# An antibody Fv against the GGA2 GAT domain

The binder covers a largely helical face of the GAT domain of human GGA2, where exposed phenylalanine and leucine side chains lie among charged and polar ones. All structures and binding effects here come from a predictive model, with nothing measured at the bench.

Target: DEEKSKLLTRLLKSNHPEDLQAANRLIKNLVKEEQEKSEKVSKRVSAVEEVRSHVKVLQEMLSMYRRPGQAPPDQEALQVVYERCEKLRPTLFRLASDTTDDDDALAEILQANDLLTQGVLLYKQVME

Starting Fv: VH: QITLKESGPTLVKPTQTLTLTCTFSGFSLDDDDMVISWIRQPPGKALEWLASISWADKKFYNPSLKSRLTVTKDTSKNQVVLTMTNMDPVDTATYYCARIVNFYLAYWGQGTLVTVSS VL: DIQMTQSPSSLSTSVGDRVTITCRASQDKSLNLAWYQQKPGKAPKLLIYDVIMRASGVASRFSGSGSGTDFTFTISSLQPEDVATYFCQQQRFFTATFGQGTKLEIK

Co-folded model of the target and the binder:
Amino acid sequence: DEEKSKLLTRLLKSNHPEDLQAANRLIKNLVKEEQEKSEKVSKRVSAVEEVRSHVKVLQEMLSMYRRPGQAPPDQEALQVVYERCEKLRPTLFRLASDTTDDDDALAEILQANDLLTQGVLLYKQVME
Amino acid sequence: QITLKESGPTLVKPTQTLTLTCTFSGFSLDDDDMVISWIRQPPGKALEWLASISWADKKFYNPSLKSRLTVTKDTSKNQVVLTMTNMDPVDTATYYCARIVNFYLAYWGQGTLVTVSS
Amino acid sequence: DIQMTQSPSSLSTSVGDRVTITCRASQDKSLNLAWYQQKPGKAPKLLIYDVIMRASGVASRFSGSGSGTDFTFTISSLQPEDVATYFCQQQRFFTATFGQGTKLEIK
């Protein structure tokens, strides 16, 4: 990136039309690379937050299921939340399989996957 | 139907390099959830994970063996190749390739026994 | 490094008996814990994933349980076709760590 920045600066200072065309191509490539990185971060953050949100809802509904003296939550609604949680696991797996040299990102995905598993295990222990 | 099959030599001499190929059908290396692992099992002993490779060409190696292992893929042939250098009689094992699905090893090849002997 | 310690290493029991195999992880790092059945000369077959989930087509007599670092695999009523070696396995990212196995035989 430092070398690309130096190259871009040199090309932009040139009076040659060919160098300006090369600068334009380099700029387009740099913008594309940054957009791709931003999209990957956005997808990961969104998926992790969706997992956290759905698992939290699932856990709260399950905690009410066992409360004495209260009617349990609708079993159909609980199953819907559970099924939404399970649909997120393939998404986490795909994101992990595309992650390179970013131990923090991989750790975040693993943590989210463990949260999913904890929610699913609680659901099975309570309902089955 | 998803299938995997290991191929390569069944006898290797000490110090030689082992090259094994996993050929598969029923899925593509370009599938955005594809991950293939190599696992070995010495006769009568535990399974040992060796390496994994993803559709995005991300590679993961067992740290204790990393200096001896290389995993690559050839998308056009639906093949994954494992190379293991400096073979020793203790490396005698059945070698498996397998596909990881949602963080577990769901599909396995039949395995190929590789014997390392003078 | 996560290590998986399985017990017992071998077990001999009668058809119809309840079988229990345990697996201990050295660290509480992942709930991607699976159990595999391996018959002689065959590749492992996945039975249980995510601690308690039966894989498709797996008989209901097979079950898993556990939390933290201690996990249990159970065959509720042993059948003759269940003679095999059983392995626990923990998956972390794209790496796998296997227990040493439990050889199950019928008296």
């Amino acid at each position: 990136d430092e070398e690309k920045s130096k190259l871009l600066t040199r090309l932009l200072k040139s009076n040659h039309p060919e160098d300006l065309q090369a600068a334009n191509r380099l700029i387009k490539n740099l913008v594309k690379e940054e957009q791709e990185k931003s999209e990957k971060v956005s997808k990961r953050v969104s998926a992790v937050e969706e997992v956290r949100s759905h698992v939290k809802v699932l856990q709260e509904m399950l905690s009410m299921y066992r409360r004495p003296g209260q009617a349990p939550p609708d079993q159909e609604a609980l199953q819907v939340v559970y099924e939404r949680c399970e649909k997120l696991r393939p998404t986490l797996f795909r994101l992990a399989s595309d992650t390179t040299d970013d131990d923090d990102a991989l750790a975040e995905i693993l943590q989210a996957n463990d949260l999913l598993t904890q929610g699913v295990l609680l659901y099975k222990q309570v309902m089955e | 139907q998803i299938t995997l099959k290991e191929s390569g030599p069944t006898l290797v001499k000490p110090t030689q390099t082992l090259t094994l190929t996993c050929t598969f059908s029923g899925f593509s290396l370009d599938d955005d959830d594809m991950v293939i692992s190599w696992i070995r099992q010495p006769p009568g002993k535990a399974l040992e994970w060796l390496a994994s490779i993803s559709w995005a060409d991300k590679k993961f190696y067992n740290p204790s063996l990393k200096s001896r292992l290389t995993v690559t893929k050839d998308t056009s042939k639906n093949q994954v190749v494992l190379t293991m250098t400096n073979m020793d009689p203790v490396d005698t094992a059945t070698y498996y390739c397998a596909r990881i699905v949602n963080f577990y090893l769901a599909y396995w090849g039949q395995g190929t026994l590789v014997t390392v002997s003078s | 490094d996560i290590q998986m310690t399985q017990s017992p290493s071998s077990l001999s029991t009668s058809v119809g008996d309840r079988v229990t195999i345990t697996c201990r992880a050295s660290q509480d790092k992942s709930l991607n814990l699976a159990w595999y059945q391996q018959k002689p000369g065959k590749a492992p077959k996945l039975l249980i994933y995510d601690v308690i989930m039966r894989a498709s087509g797996v008989a209901s007599r097979f079950s898993g349980s556990g939390s933290g670092t201690d996990f249990t695999f159970t065959i509720s009523s042993l059948q003759p076709e269940d003679v095999a070696t059983y392995f626990c396995q923990q998956q972390r990212f794209f790496t796998a760590t296997f227990g040493q196995g439990t050889k199950l035989e019928i008296k």

Numbering runs sequentially along each chain, not by an antibody scheme. Binder residues are labelled VH or VL; unlabelled residues are the target's. Each round edits the working design, the best so far.

## Round 1: VH Asn102Leu

VH Asn102, in CDR-H3, rests against Pro90. With leucine, predicted binding is essentially unchanged, and the swap is dropped. Leucine meets the same proline, suggesting that this contact needs no amide.

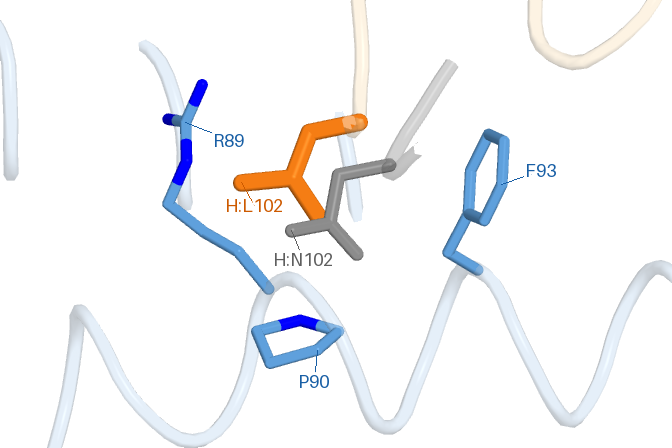
VH Asn102Leu near Arg89, Pro90 and Phe93, with the old side chain gray, the new one orange and target residues blue. Dashes in these pictures mark polar contacts in a single prediction; the text follows the consensus of the predictions, so the two can differ.

## Round 2: VH Asn102Leu + VL Asp50Tyr

The leucine beside Pro90 returns, while VL Asp50 in CDR-L2, which forms a salt bridge with Arg89, becomes tyrosine. The pair ties with the working design and is set aside. Leucine now also reaches Arg89 and Phe93, and tyrosine lies against Arg89. Extra packing may offset the lost charge pairing.

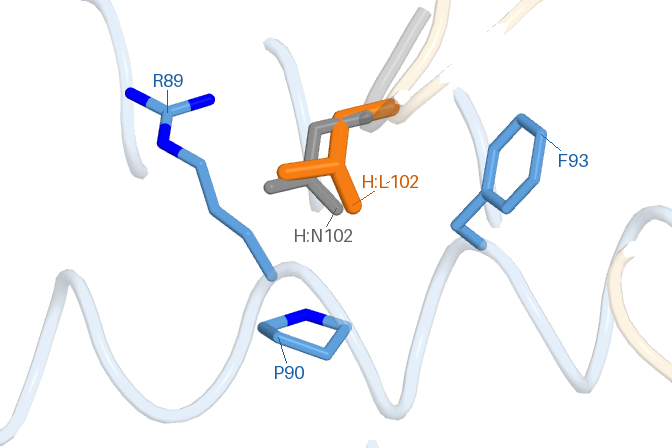
VH Asn102Leu beside Arg89, Pro90 and Phe93.

## Round 3: VH Asn102Val

Branched valine replaces the asparagine against Pro90. Predicted binding is about the same, so asparagine stays. Valine only grazes Pro90 and Phe93, and the pose shifts, passing the Arg94 salt bridge from VH Asp32 to VH Asp33, apparently an even trade.

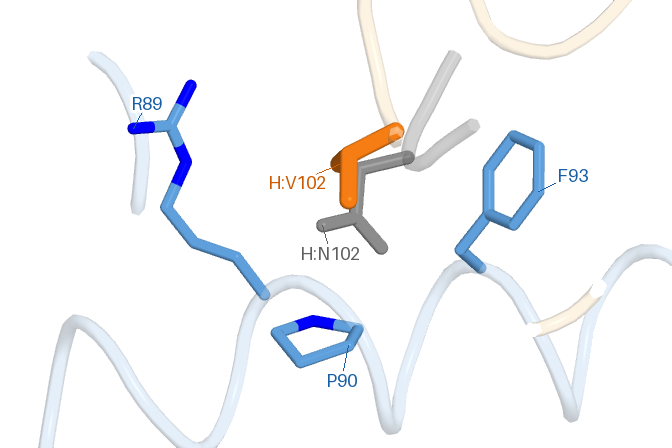
VH Asn102Val with Arg89, Pro90 and Phe93.

## Round 4: VL Ile52Val

VL Ile52 in CDR-L2 touches Leu121 and Lys124. Shortening it leaves predicted binding unchanged, and the swap is not kept. Valine reaches both partners, so the extra carbon seems dispensable.

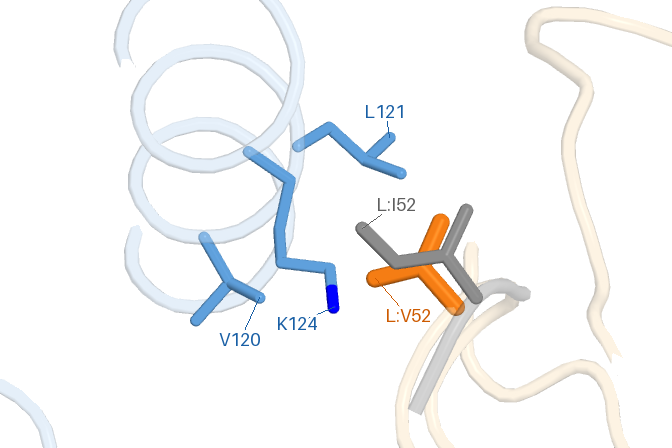
VL Ile52Val near Val120, Leu121 and Lys124.

## Round 5: VH Val35Trp + VH Lys58Gln + VL Leu31His

VH Val35 (CDR-H1) contacts Phe93, VH Lys58 (CDR-H2) meets Asp98 and Thr100, and VL Leu31 (CDR-L1) covers Thr117 and Gln118. Predicted binding is greatly reduced, and the swaps are discarded. No reliable pose emerges, so contacts cannot explain the loss; crowding by tryptophan is only a guess.

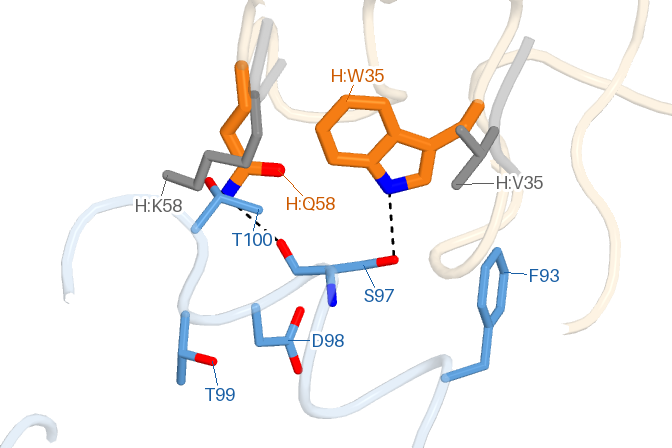
VH Lys58Gln + VH Val35Trp with Phe93, Ser97, Asp98 and Thr100.

## Round 6: VH Lys58His + VH Asn102Trp + VL Ile52Trp

Rings replace VH Lys58 at Asp98 and Thr100, VH Asn102 at Pro90, and VL Ile52 at Leu121 and Lys124. The result is far inferior by the score, and the working design stands. Placement is again too uncertain to read contacts, though the combined bulk may be hard to accommodate.

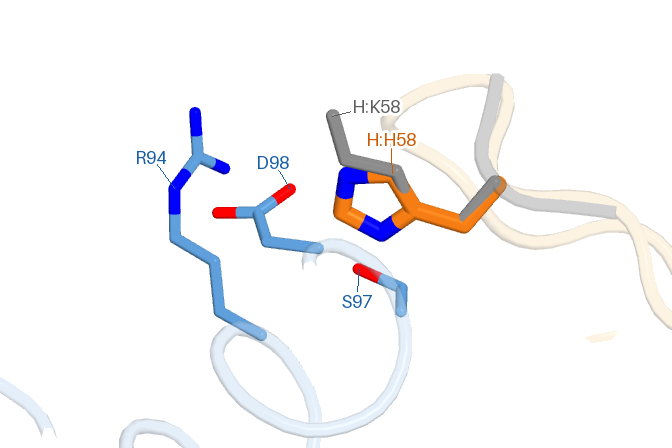
VH Lys58His near Arg94, Ser97 and Asp98, with the old binder laid onto the new pose.

## Round 7: VH Trp55His

VH Trp55 in CDR-H2 hydrogen-bonds to Ser97 and leans on Asp98. Predicted binding is slightly improved, and histidine enters the working design. It touches both residues, hydrogen-bonding to the Ser97 backbone and to Asp98. A smaller ring that can donate and accept hydrogen bonds plausibly suits this polar helix end.

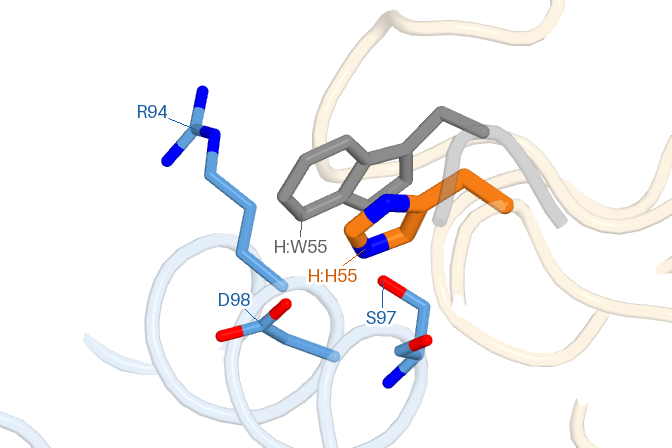
VH Trp55His beside Arg94, Ser97 and Asp98.

## Round 8: VL Ser30Pro + VL Met53Thr

VL Ser30 (CDR-L1) just brushes Asp114, and VL Met53 (CDR-L2) hardly reaches Tyr82 and Lys124. The pair is superior by the score and is carried forward. Proline settles against Asp114, Thr117 and Gln118, while threonine hydrogen-bonds to Lys124. VL Asp50 gains a salt bridge to Lys124, and the VL Gly66 backbone bonds to Gln125. Firming up marginal contacts probably helps, but neither swap can be credited alone.

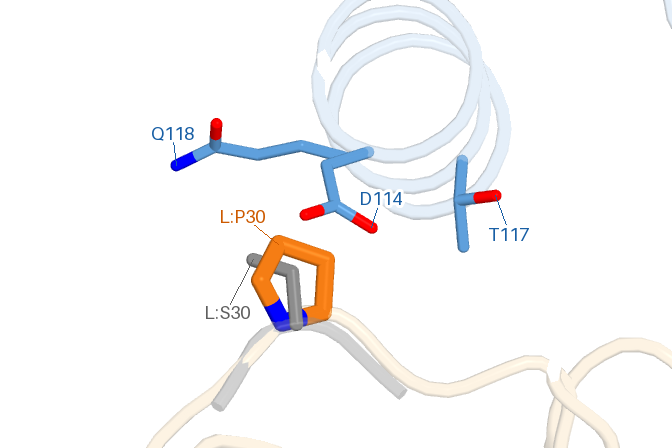
VL Ser30Pro with Asp114, Thr117 and Gln118.

## Round 9: VH Asp32Glu + VL Ile52Ala + VL Phe93Thr

VH Asp32 (CDR-H1) now skims Arg94, VL Ile52 touches Lys124, and VL Phe93 (CDR-L3) spans Ala96, Leu106, Ile109, Leu110 and Asn113. Predicted binding is probably reduced, so nothing is kept. Glutamate lies against Arg94, but alanine scarcely reaches Lys124 and threonine retains only Leu110. Uncovering the largely hydrophobic patch beneath the ring is a likely cost.

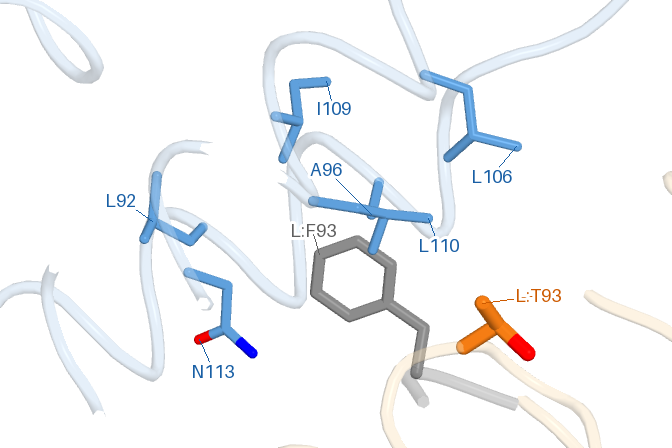
VL Phe93Thr near Ala96, Leu106, Ile109, Leu110 and Asn113.

## Round 10: VL Val51Ala + VL Thr53Ser + VL Phe93Thr

VL Val51 in CDR-L2 sits on Leu121, VL Thr53 bonds to Lys124, and VL Phe93 covers its hydrophobic patch. This set is inferior by the score and is dropped. Serine preserves the hydrogen bond, but alanine loses steady contact and threonine again holds only Leu110. Lost nonpolar packing at either site could be responsible.

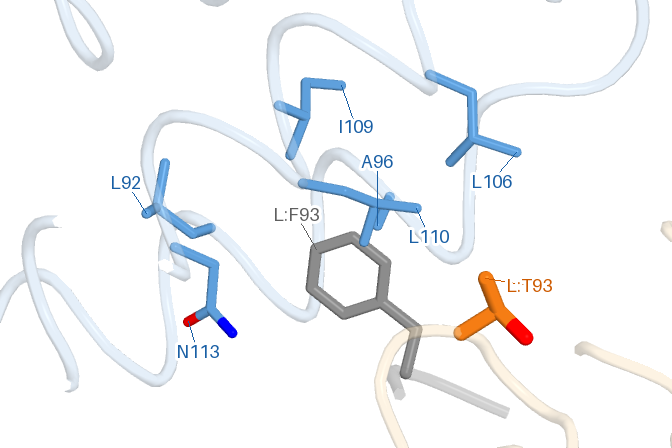
VL Phe93Thr among Ala96, Leu106, Ile109, Leu110 and Asn113.

## Round 11: VL Phe93Thr + VL Phe94Leu

VL Phe93 covers the patch around Leu110, and neighbouring VL Phe94 contacts the target's Phe93, Ala96 and Ser97. Predicted binding is reduced, so both rings stay. Threonine touches only Ala96, and leucine just grazes Ser97. The smaller side chains seem unable to replace the broad aromatic surfaces.

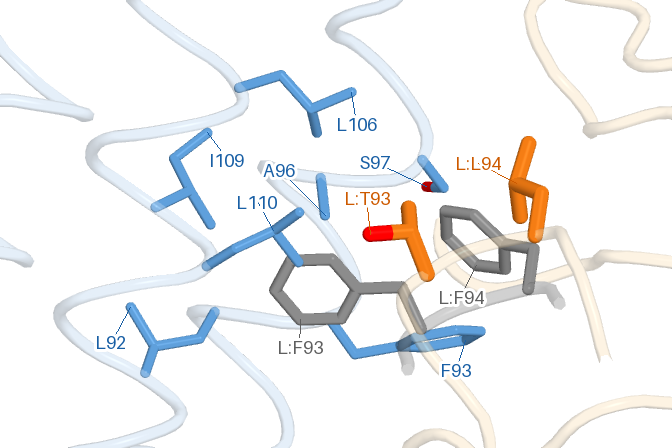
VL Phe93Thr + VL Phe94Leu with the target's Phe93, Ala96, Ser97 and Leu110.

## Round 12: VL Pro30Thr

VL Pro30 lies along Asp114, Thr117 and Gln118. Threonine comes out level by the score, and proline remains. The new residue gives up Thr117 but hydrogen-bonds to Gln118, while VL Asp50 loses its bridge to Lys124. Gains and losses may roughly cancel.

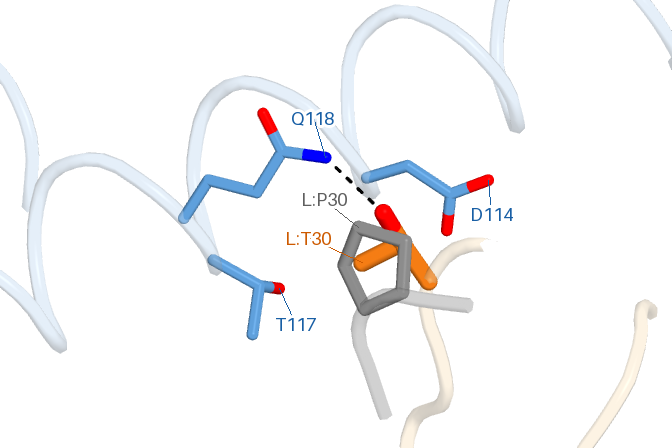
VL Pro30Thr beside Asp114, Thr117 and Gln118.

## Round 13: VH Asp33Trp + VH Val35Met + VH Lys58Asn

In CDR-H1, VH Asp33 touches Arg94 and VH Val35 touches the target's Phe93; VH Lys58 now only skims Thr99 and Thr100. Predicted binding is improved, and all three swaps join the working design. Tryptophan covers Phe93 and Arg94, methionine keeps the Phe93 contact, and asparagine meets Thr100 and bonds to the Ser97 backbone, which VH Ser54 releases. Aromatic packing and a short polar side chain may both help, but their effects are not separated.

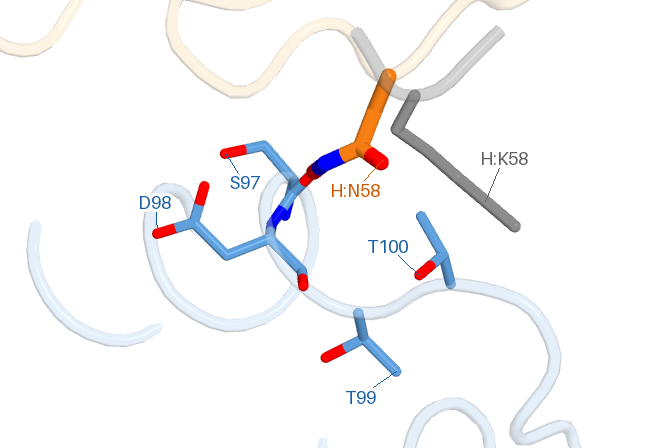
VH Lys58Asn near Ser97, Asp98, Thr99 and Thr100.

## Round 14: VH Met35Val + VH Ser54Asn

VH Met35 rests on the target's Phe93, while VH Ser54 in CDR-H2 has no stable partner. Predicted binding is effectively unchanged, and neither swap is retained. Valine still meets Phe93 and asparagine hydrogen-bonds to Ser97, but VH Trp33 slips off Phe93, perhaps cancelling the gain.

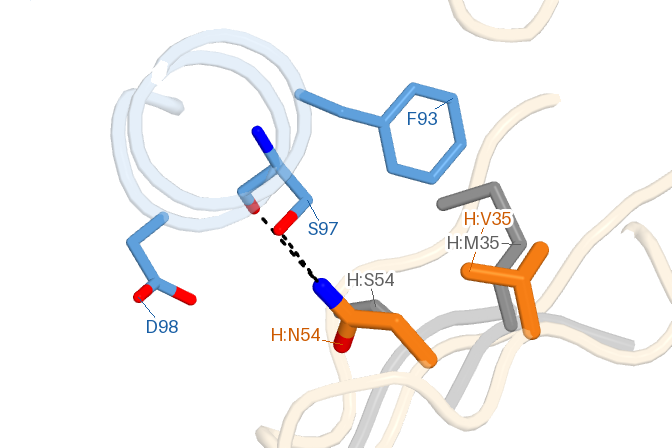
VH Ser54Asn + VH Met35Val with Phe93, Ser97 and Asp98.

## Round 15: VH Asp32Glu + VH Met35Val + VL Ile52Ala

VH Asp32 now lacks a steady contact, VH Met35 touches Phe93, and VL Ile52 lies against Lys124 and Glu128. The combination is far inferior by the score and is rejected. Valine holds Phe93, but glutamate and alanine merely brush Ser97 and Lys124, respectively. VH Trp33 leaves Phe93, and VL Asn32 loses a hydrogen bond to Arg89. Valine is tolerated in round 14, so suspicion falls on the other swaps, shared with round 9, though neither is tested alone.

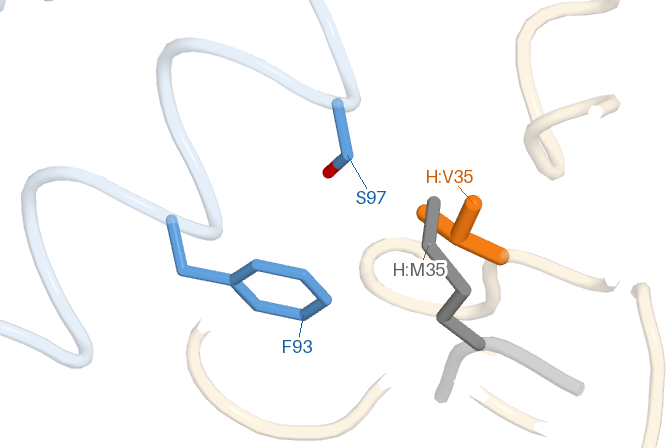
VH Met35Val beside Phe93 and Ser97.

## The final design

The best design comes from round 13 and carries VH Asp33Trp + VH Val35Met + VH Trp55His + VH Lys58Asn + VL Ser30Pro + VL Met53Thr. It is far superior to the start by the score, and its interface is predicted with moderate confidence.

Final Fv: VH: QITLKESGPTLVKPTQTLTLTCTFSGFSLDDDWMMISWIRQPPGKALEWLASISHADNKFYNPSLKSRLTVTKDTSKNQVVLTMTNMDPVDTATYYCARIVNFYLAYWGQGTLVTVSS VL: DIQMTQSPSSLSTSVGDRVTITCRASQDKPLNLAWYQQKPGKAPKLLIYDVITRASGVASRFSGSGSGTDFTFTISSLQPEDVATYFCQQQRFFTATFGQGTKLEIK

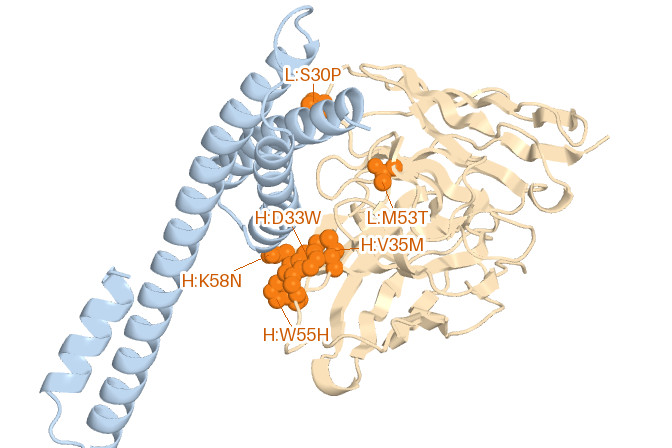
The whole final complex, with the target pale blue, the binder pale orange and side chains that differ from the start as orange spheres.

## What this target wants

The predictions favor an aromatic centre. VL Phe93 covers Ala96, Ile109 and Leu110, while VL Phe94, VH Trp33 and VH Phe103 surround the target's Phe93, supported by VH Ile100 and methionine or valine at VH 35.

At the edges they favor compact side chains: histidine at VH 55 and asparagine at VH 58 toward Ser97, proline or threonine at VL 30 near Gln118, and a small hydroxyl-bearing residue at VL 53 for Lys124. VL Asp50 pairs with Arg89 and Lys124, and branched nonpolar residues at VL 51 and 52 cover Leu121 and Lys124.

Leucine or valine at VH 102 brings no predicted gain. The changes to avoid, all judged only in combination, are removing the CDR-L3 rings, trimming VL 51 or 52 to alanine, lengthening VH Asp32 to glutamate, and introducing tryptophan at VH 35, VH 102 or VL 52.